User: How can an antibody grip a surface made largely of acidic side chains, asparagines and exposed backbone, groups that water already solvates well? This site is on isomaltosyltransferase (ctsY) from Sporosarcina globispora.

The target sequence, possibly a single domain: VEYEAEFGVQSGVSTNTNHAGYTGTGFVDGFETLGDNVAFDVSVKAAGTYTMKVRYSSGAGNGSRAIYVNNTKVTDLALPQTTSWDTWGTATFSVSLSTGLNTVKVSYDGTSSLGINFDNIAIV

The starting antibody Fv: VH: EVQLVESGGGLVQPGRSLRLSCAASGFTFDDYAIHWVRLAPGKGLEWVSGISWDSGSIGYADSVKGRFTISRDNAKNSLYLQMNSLRAEDTALYYCAKDRYYRRESYAFDVWGQGTTVTVSS VL: QSVVTQPPSASGSLGQSVTISCTGTSSDVGGSNYVSWYQQHPGKAPKLMIFHVSKRPSGVPDRFSGSKSGNTASLTVSGLQAEDEADYYCSSYAGSNLVFGGGTKLTVL

This is the structural model for those sequences.
């Protein structure tokens, strides 16, 4: 299941279309202030460890974003540099999810770096 | 103290050329896009041209395409505007302005110079 | 070329609020969130007050706020002070170009 970034709950960030290659109707950028994030309601039928992936662009260098699940930080997800702002990469992470609804956030916090363009997140 | 300082303005006749310079200090120049913006009395601010940190992306306003050329020399922390075939309508105070974003373009200019005046008159 | 429209003037009394509009099209103001506002006092360089529609640079007081609805962006200045008297310009990304509004002269009464 894919969750398009532009349809997540946005806080401090915004949807833009000024770079090519995004899925859906746009991508999210503007991660500039601590706490800026996009949140998704992710529902699973069984508790367990899941692999999720982020589709992103990081044309300025090797970036990072914090991942929160149910308001607990899970990781600082590395987002290796992409060839350009019109080129998209994928980064994966493992997460423990509870049965039913989980809130997953891609967030700019004190350990995050660089601007990035965020396209979607999915369970692999 | 992040600074941009423009120079090279002056009084010229229509059809002539001028070359403007913008010297940058206090920040890593080759990490930022830089732009020329002009202010004419009665017309307000007008974007003229912009160039990315690596010169890989360049833009011009329709009013100056084919006549003006933007360039940068990252080794000298300098931005340039070659203005050919000048017209009376090009009379303005020319600013250079720094995009706030590290190695991306956002067209939000956080540092401006004080400007250099170009007057095109017969 | 895209045209972005601002009222040529606006006014308010000390302590009141004023809102300045910036109207474009779906190809510029309505088409992206790269909308900025600049304050310019006579004889001075422009100062960035708002970027990315509603974000304030460090050092800009929170009485300056920005918003956008459809093809219209707005700058609101609350708690007007004498030093707020200046020219205000919006700008918007417009494809490969940038466009500025025509400017608004704000007078503090």
């Amino acid at each position: 299941v894919e969750y398009e970034a532009e349809f997540g709950v946005q806080s401090g960030v915004s949807t833009n279309t000024n770079h090519a290659g995004y899925t859906g109707t746009g991508f999210v950028d503007g991660f500039e202030t601590l706490g800026d994030n996009v949140a998704f309601d992710v529902s699973v039928k069984a508790a367990g460890t899941y692999t999720m992936k982020v589709r992103y662009s990081s044309g300025a260098g090797n970036g990072s974003r914090a991942i929160y699940v149910n308001n607990t930080k899970v990781t600082d997800l590395a987002l290796p540099q992409t060839t350009s702002w019109d080129t998209w990469g994928t980064a994966t992470f493992s997460v423990s999810l509870s049965t039913g609804l989980n809130t997953v956030k891609v967030s700019y916090d004190g350990t995050s770096s660089l601007g990035i363009n965020f396209d979607n997140i999915a369970i692999v | 103290e992040v600074q941009l300082v423009e120079s090279g303005g002056g009084l010229v006749q229509p059809g002539r050329s001028l070359r403007l310079s913008c010297a940058a200090s206090g920040f890593t120049f080759d990490d930022y896009a830089i732009h020329w913006v002009r202010l004419a009395p009665g017309k307000g601010l007008e974007w003229v041209s912009g160039i990315s940190w690596d010169s890989g992306s360049i833009g011009y306003a329709d009013s100056v395409k084919g006549r003006f050329t933007i360039s940068r020399d990252n080794a000298k922390n300098s931005l340039y505007l070659q203005m050919n075939s000048l017209r009376a309508e090009d009379t303005a105070l020319y600013y250079c302005a720094k995009d706030r974003y590290y190695r991306r373009e956002s067209y939000a200019f956080d540092v401006w110079g004080q400007g250099t005046t170009v007057t095109v008159s017969s | 070329q895209s045209v972005v429209t601002q009222p040529p003037s606006a006014s308010g009394s000390l302590g009141q609020s004023v809102t300045i509009s910036c109207t474009g099209t779906s190809s510029d103001v309505g088409g992206s969130n790269y909308v900025s506002w600049y304050q310019q006092h006579p004889g001075k360089a422009p100062k960035l007050m708002i970027f990315h529609v509603s974000k304030r640079p460090s050092g800009v007081p929170d009485r300056f706020s920005g918003s956008k609805s459809g093809n219209t962006a707005s700058l609101t200045v609350s708690g007007l002070q004498a030093e707020d008297e200046a020219d205000y310009y919006c700008s918007s990304y417009a494809g490969s170009n940038l466009v500025f509004g025509g400017g608004t002269k704000l007078t503090v009464l």

Reply: Polar groups that lose their water generally need new partners. At the start, heavy-chain R100, heavy-chain R104 and light-chain K55 form salt bridges with target E32, D29 and D36, respectively. Numbering is sequential along each chain. All structures here, and each change's effect on binding, are computed rather than measured. Each design is compared with the baseline, the best one so far.

User: What does light-chain N33→I/Y34→N do?

Reply: Predicted binding is reduced, so the start remains the baseline. Light-chain N33 rests against target S14 and makes backbone-mediated hydrogen bonds with T15 and N16. Light-chain Y34 covers target N16 and N18 and hydrogen-bonds to D29. The variant cannot be placed reliably. Losing that polar fit is a plausible cause, but the two substitutions cannot be separated.

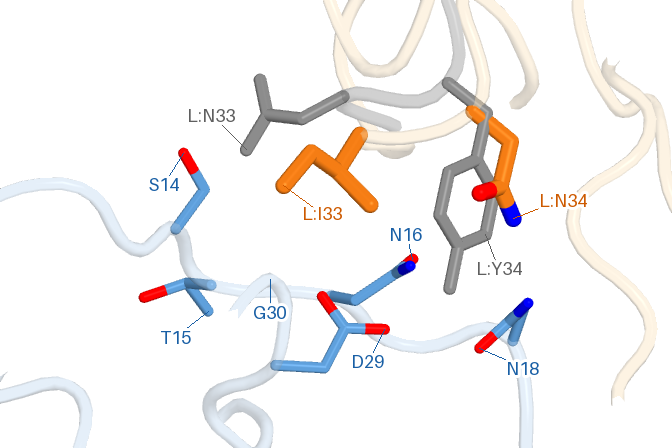
Light-chain N33→I/Y34→N, with old side chains gray, new ones orange, and target residues including S14, N16, N18 and D29 blue. Throughout, dashed lines are the polar contacts of just the one model drawn; the discussion ignores those that don't recur across predictions.

User: What about heavy-chain Y102→W with light-chain S32→W?

Reply: This pair greatly reduces predicted binding and is dropped. Heavy-chain Y102 lies against target A60 and L114, a small nonpolar patch, while light-chain S32 only grazes target N16. Either tryptophan might be too bulky, though there is no dependable structure to show it.

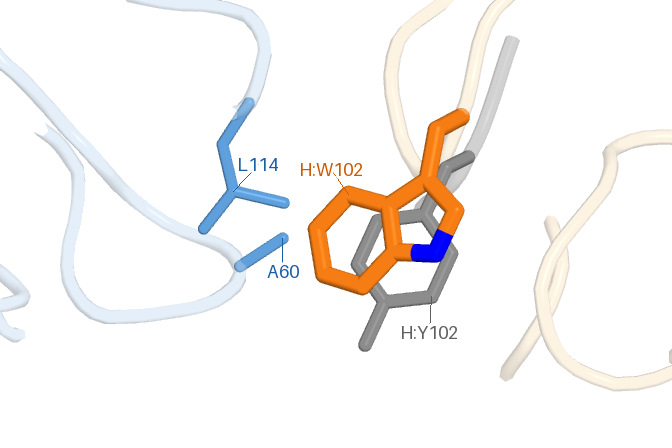
Heavy-chain Y102→W beside target A60 and L114.

User: And light-chain S32→Y/H52→Y?

Reply: Predicted binding is greatly improved, and both substitutions enter the baseline. In CDR-L1, the serine that skimmed target N16 becomes a tyrosine resting on N18. In CDR-L2, a histidine hardly reaching target G30 and E32 becomes a tyrosine lying against G30. Light-chain Y34 also gains packing with target D29, and light-chain K55 with target E32. The rings probably fill space left open before, although neither can take the credit alone.

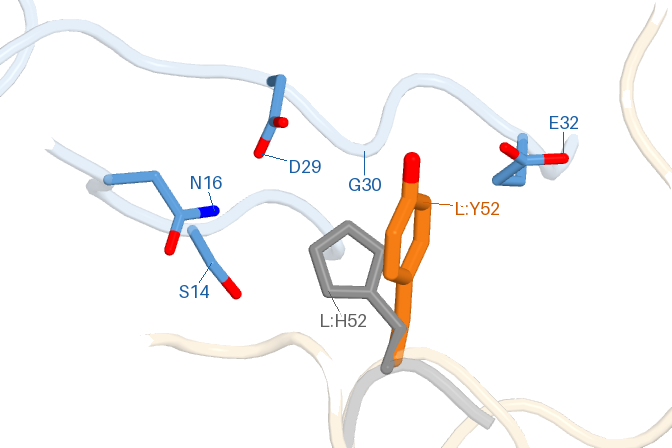
Light-chain H52→Y with target S14, N16, D29, G30 and E32.

User: How does light-chain Y34→W/Y52→H compare?

Reply: It sharply reduces predicted binding, so both tyrosines stay. In the baseline, light-chain Y34 sits against target N16, N18 and D29, hydrogen-bonding to the latter two, and light-chain Y52 covers target G30. No trustworthy arrangement emerges for the variant. Tryptophan lacks the hydroxyl and histidine offers a smaller ring, so either could contribute.

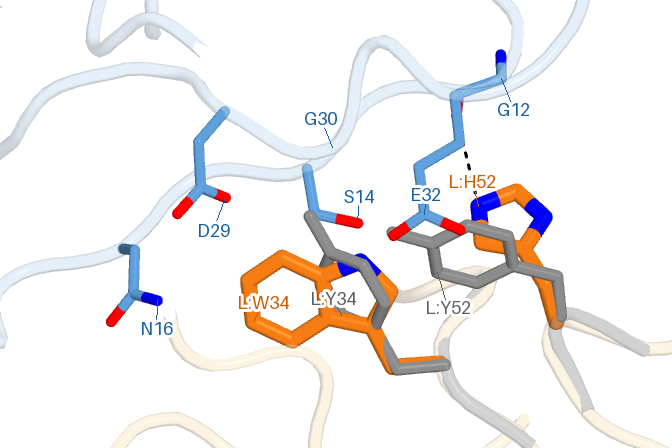
Light-chain Y34→W/Y52→H near target N16, D29 and G30, with the old binder superimposed on the new pose.

User: What happens with heavy-chain Y101→F?

Reply: Predicted binding is reduced, and the baseline holds. This CDR-H3 tyrosine contacts target E32 and G115 and hydrogen-bonds to E32. Phenylalanine keeps only the packing against E32. Heavy-chain R100 also loses its salt bridge to target E32, heavy-chain Y102 leaves target L114, and light-chain Y32 leaves target N18. New hydrogen bonds from light-chain N33 to target N16 and D29 apparently do not compensate. This suggests that a hydrogen-bond donor is useful at heavy-chain 101.

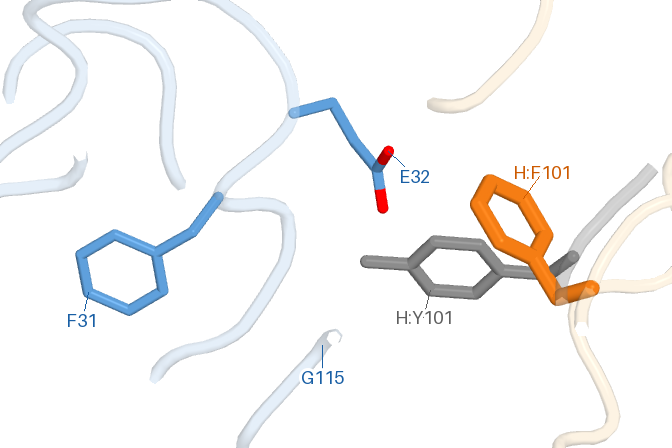
Heavy-chain Y101→F with target F31, E32 and G115.

User: What follows from light-chain K55→Q?

Reply: A large reduction in predicted binding, so lysine is retained. From CDR-L2, it pairs with target D36, donates hydrogen bonds to the backbone of G12 and G30, and leans on E32. The glutamine variant's placement is uncertain. Being shorter and neutral, glutamine probably cannot tie those groups together.

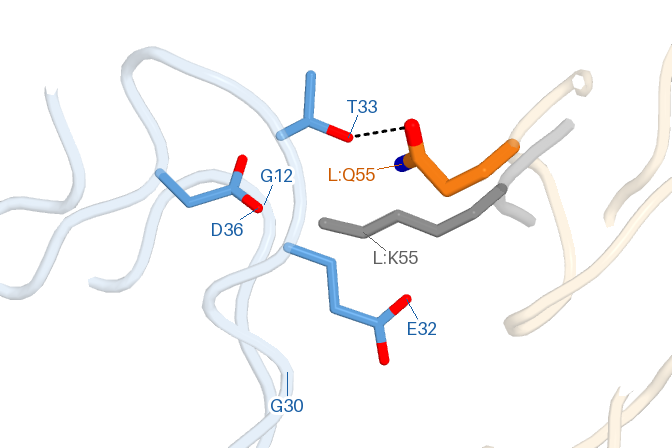
Light-chain K55→Q among target G12, G30, E32 and D36.

User: And heavy-chain Y102→D?

Reply: Predicted binding is strongly reduced, and the substitution is discarded. The tyrosine ring covers target A60 and L114, whereas the aspartate design has no reliable pose. A short carboxylate is presumably a poor match for a nonpolar patch on an otherwise acidic site.

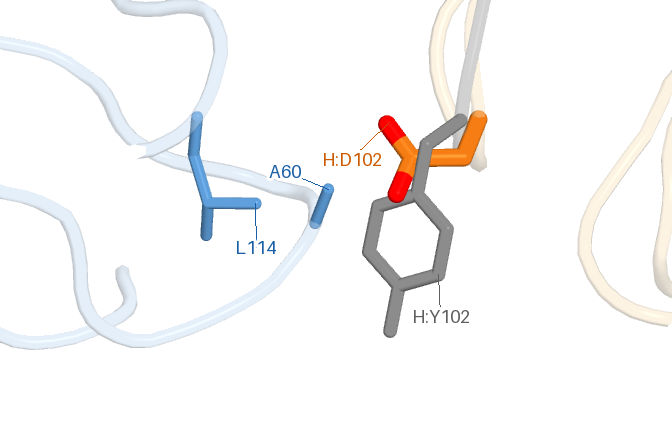
Heavy-chain Y102→D next to target A60 and L114.

User: How does heavy-chain Y101→W fare?

Reply: It improves predicted binding and joins the baseline. Tryptophan keeps the hydrogen bond to target E32, while its packing shifts from E32 and G115 to G30. Elsewhere, heavy-chain R104 meets target G115, light-chain Y52 reaches target V13, and light-chain Y34 hydrogen-bonds to target N16, though light-chain K55 loses contact with target E32. Tyrosine and tryptophan both outperform phenylalanine, consistent with a preference for a ring that carries a donor.

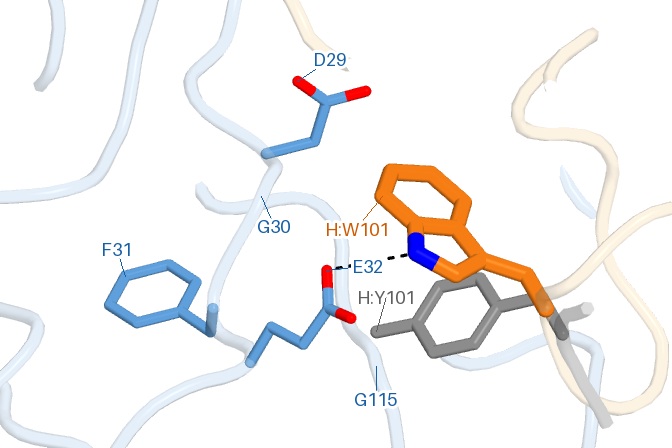
Heavy-chain Y101→W with target G30, E32 and G115.

User: What does heavy-chain R104→S do?

Reply: Predicted binding is essentially unchanged, and the baseline keeps arginine. That CDR-H3 residue forms a salt bridge with target D29, lies against W85 and G115, and hydrogen-bonds to N117 and the I116 backbone. Serine retains only the W85 contact. The contacts do not explain why losing so much costs so little.

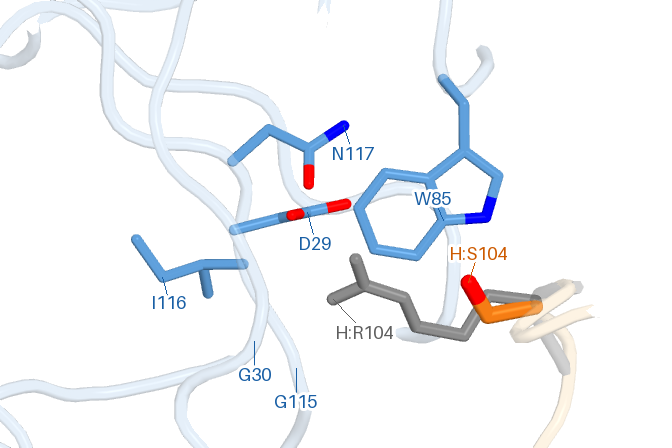
Heavy-chain R104→S with target D29, W85, G115, I116 and N117.

User: And the opposite charge, heavy-chain R104→D?

Reply: This also leaves predicted binding about the same, and it is not carried forward. Like serine, aspartate keeps just the contact with target W85. The arginine's salt bridge therefore seems to bring little net benefit.

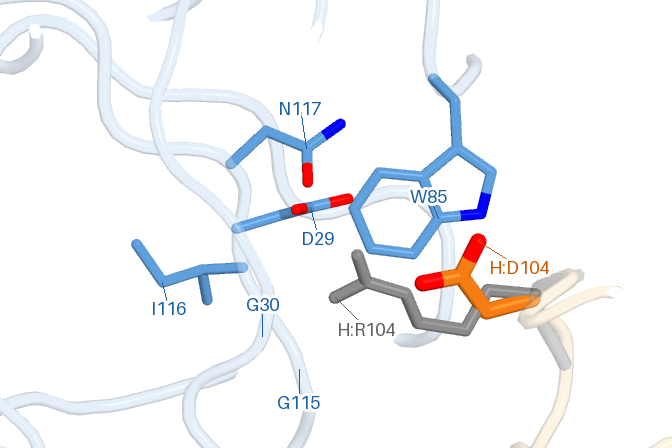
Heavy-chain R104→D near target D29, W85 and N117.

User: What about heavy-chain R104→K?

Reply: Here predicted binding is improved, making this the baseline. Lysine preserves the salt bridge to target D29, the hydrogen bond to N117 and the contacts with W85 and G115. It gives up the I116 backbone bond and adds packing against D29. Since serine and aspartate match arginine, charge alone is an unlikely explanation; lysine's smaller charged tip may simply fit better.

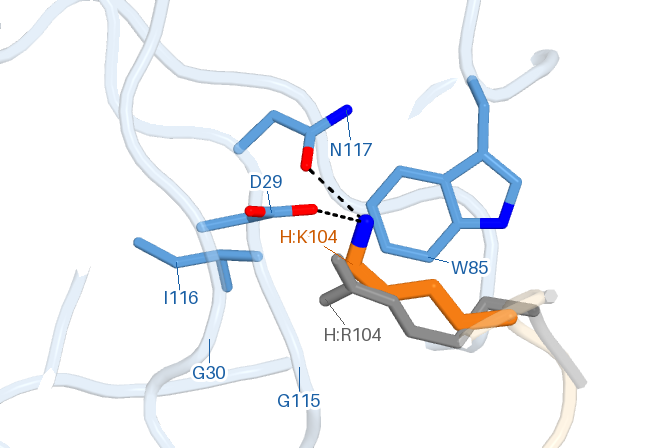
Heavy-chain R104→K among target D29, W85, G115 and N117.

User: How does heavy-chain R103→M/K104→W turn out?

Reply: Predicted binding is greatly reduced, and neither substitution is kept. Heavy-chain R103 rests on target A60 and hydrogen-bonds through its backbone to target W85, while heavy-chain K104 engages target D29 and N117. The variant has no credible placement. Removing two positive charges or crowding the site could be responsible, but the pair does not reveal which.

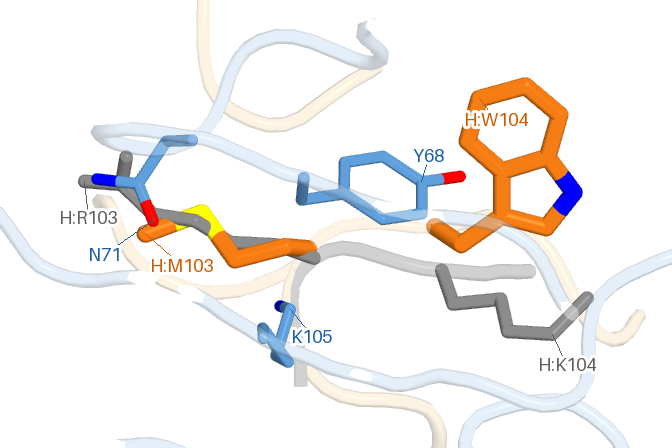
Heavy-chain R103→M/K104→W with target Y68, N71 and K105, the old binder overlaid on the new pose.

User: And heavy-chain R103→Y alone?

Reply: That reduces predicted binding markedly, so arginine remains. Tyrosine still touches target A60 and adds L114, but the backbone hydrogen bond to W85 disappears. Heavy-chain Y102 loses target A60, which heavy-chain W53 now contacts. Heavy-chain W101 moves from target G30 to E32 and G115 and loses its hydrogen bond to E32. The new ring appears to disturb how the whole loop sits.

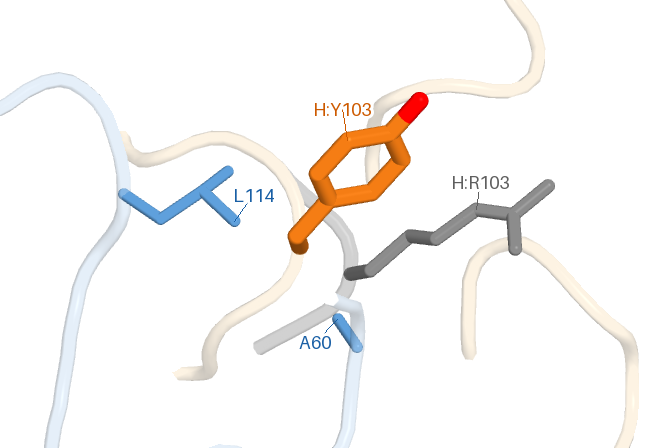
Heavy-chain R103→Y beside target A60 and L114.

User: What happens with heavy-chain W101→Y and light-chain Y32→T?

Reply: Predicted binding is much reduced, leaving the baseline as it is. Heavy-chain 101 trades its contacts with target G30 and E32 for packing against G115 and a hydrogen bond to the F31 backbone. Light-chain 32 loses target N18 and finds no stable partner. Light-chain N33 loses its hydrogen bonds to target T15 and N16, and heavy-chain K104 its packing with target D29, although heavy-chain E105 gains hydrogen bonds to target N18 and H19. Undoing the favorable tryptophan probably explains part of the decline; the threonine's share is not isolated.

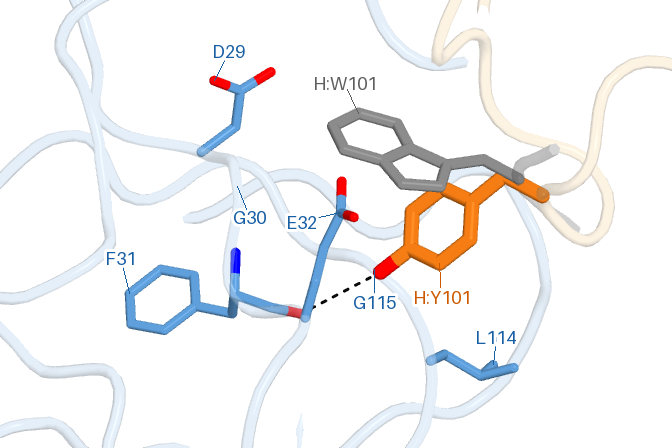
Heavy-chain W101→Y with target G30, F31, E32 and G115.

User: Which design is best overall?

Reply: The one combining heavy-chain Y101→W/R104→K with light-chain S32→Y/H52→Y. Its predicted binding is greatly improved over the start, and its interface is modelled with confidence.

Its sequence: VH: EVQLVESGGGLVQPGRSLRLSCAASGFTFDDYAIHWVRLAPGKGLEWVSGISWDSGSIGYADSVKGRFTISRDNAKNSLYLQMNSLRAEDTALYYCAKDRWYRKESYAFDVWGQGTTVTVSS VL: QSVVTQPPSASGSLGQSVTISCTGTSSDVGGYNYVSWYQQHPGKAPKLMIFYVSKRPSGVPDRFSGSKSGNTASLTVSGLQAEDEADYYCSSYAGSNLVFGGGTKLTVL

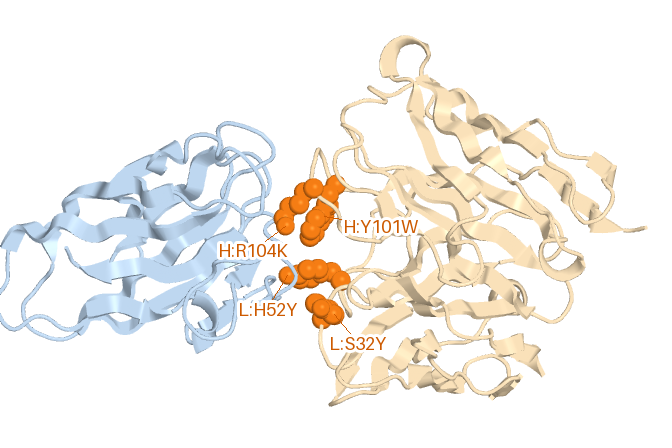
The whole complex, with the target pale blue, the binder pale orange, and side chains that differ from the start as orange spheres.

User: So what does this target want from a binder?

Reply: The predictions favor aromatic rings that also offer hydrogen bonds, supported by well-placed positive charges. On the light chain, that means tyrosines at 32, 34 and 52 over target N16, N18, D29 and G30, with light-chain N33 bonding along the adjacent strand, though the evidence for these comes from paired substitutions. Light-chain K55, facing target D36, is supported by a single substitution.

On the heavy chain, they favor a donor-bearing ring at 101, preferably tryptophan, which joins R100 in engaging target E32. Tyrosine suits 102, against target A60 and L114, and arginine suits 103. Position 104 tolerates serine or aspartate, but does best with lysine beside target D29.

The predictions argue against removing the donor at heavy-chain 101, putting an acid at 102 or a tyrosine at 103, and neutralizing light-chain 55. Nor is bulk a general remedy: the paired designs with tryptophan at heavy-chain 102 or 104, or light-chain 32 or 34, all have greatly reduced predicted binding.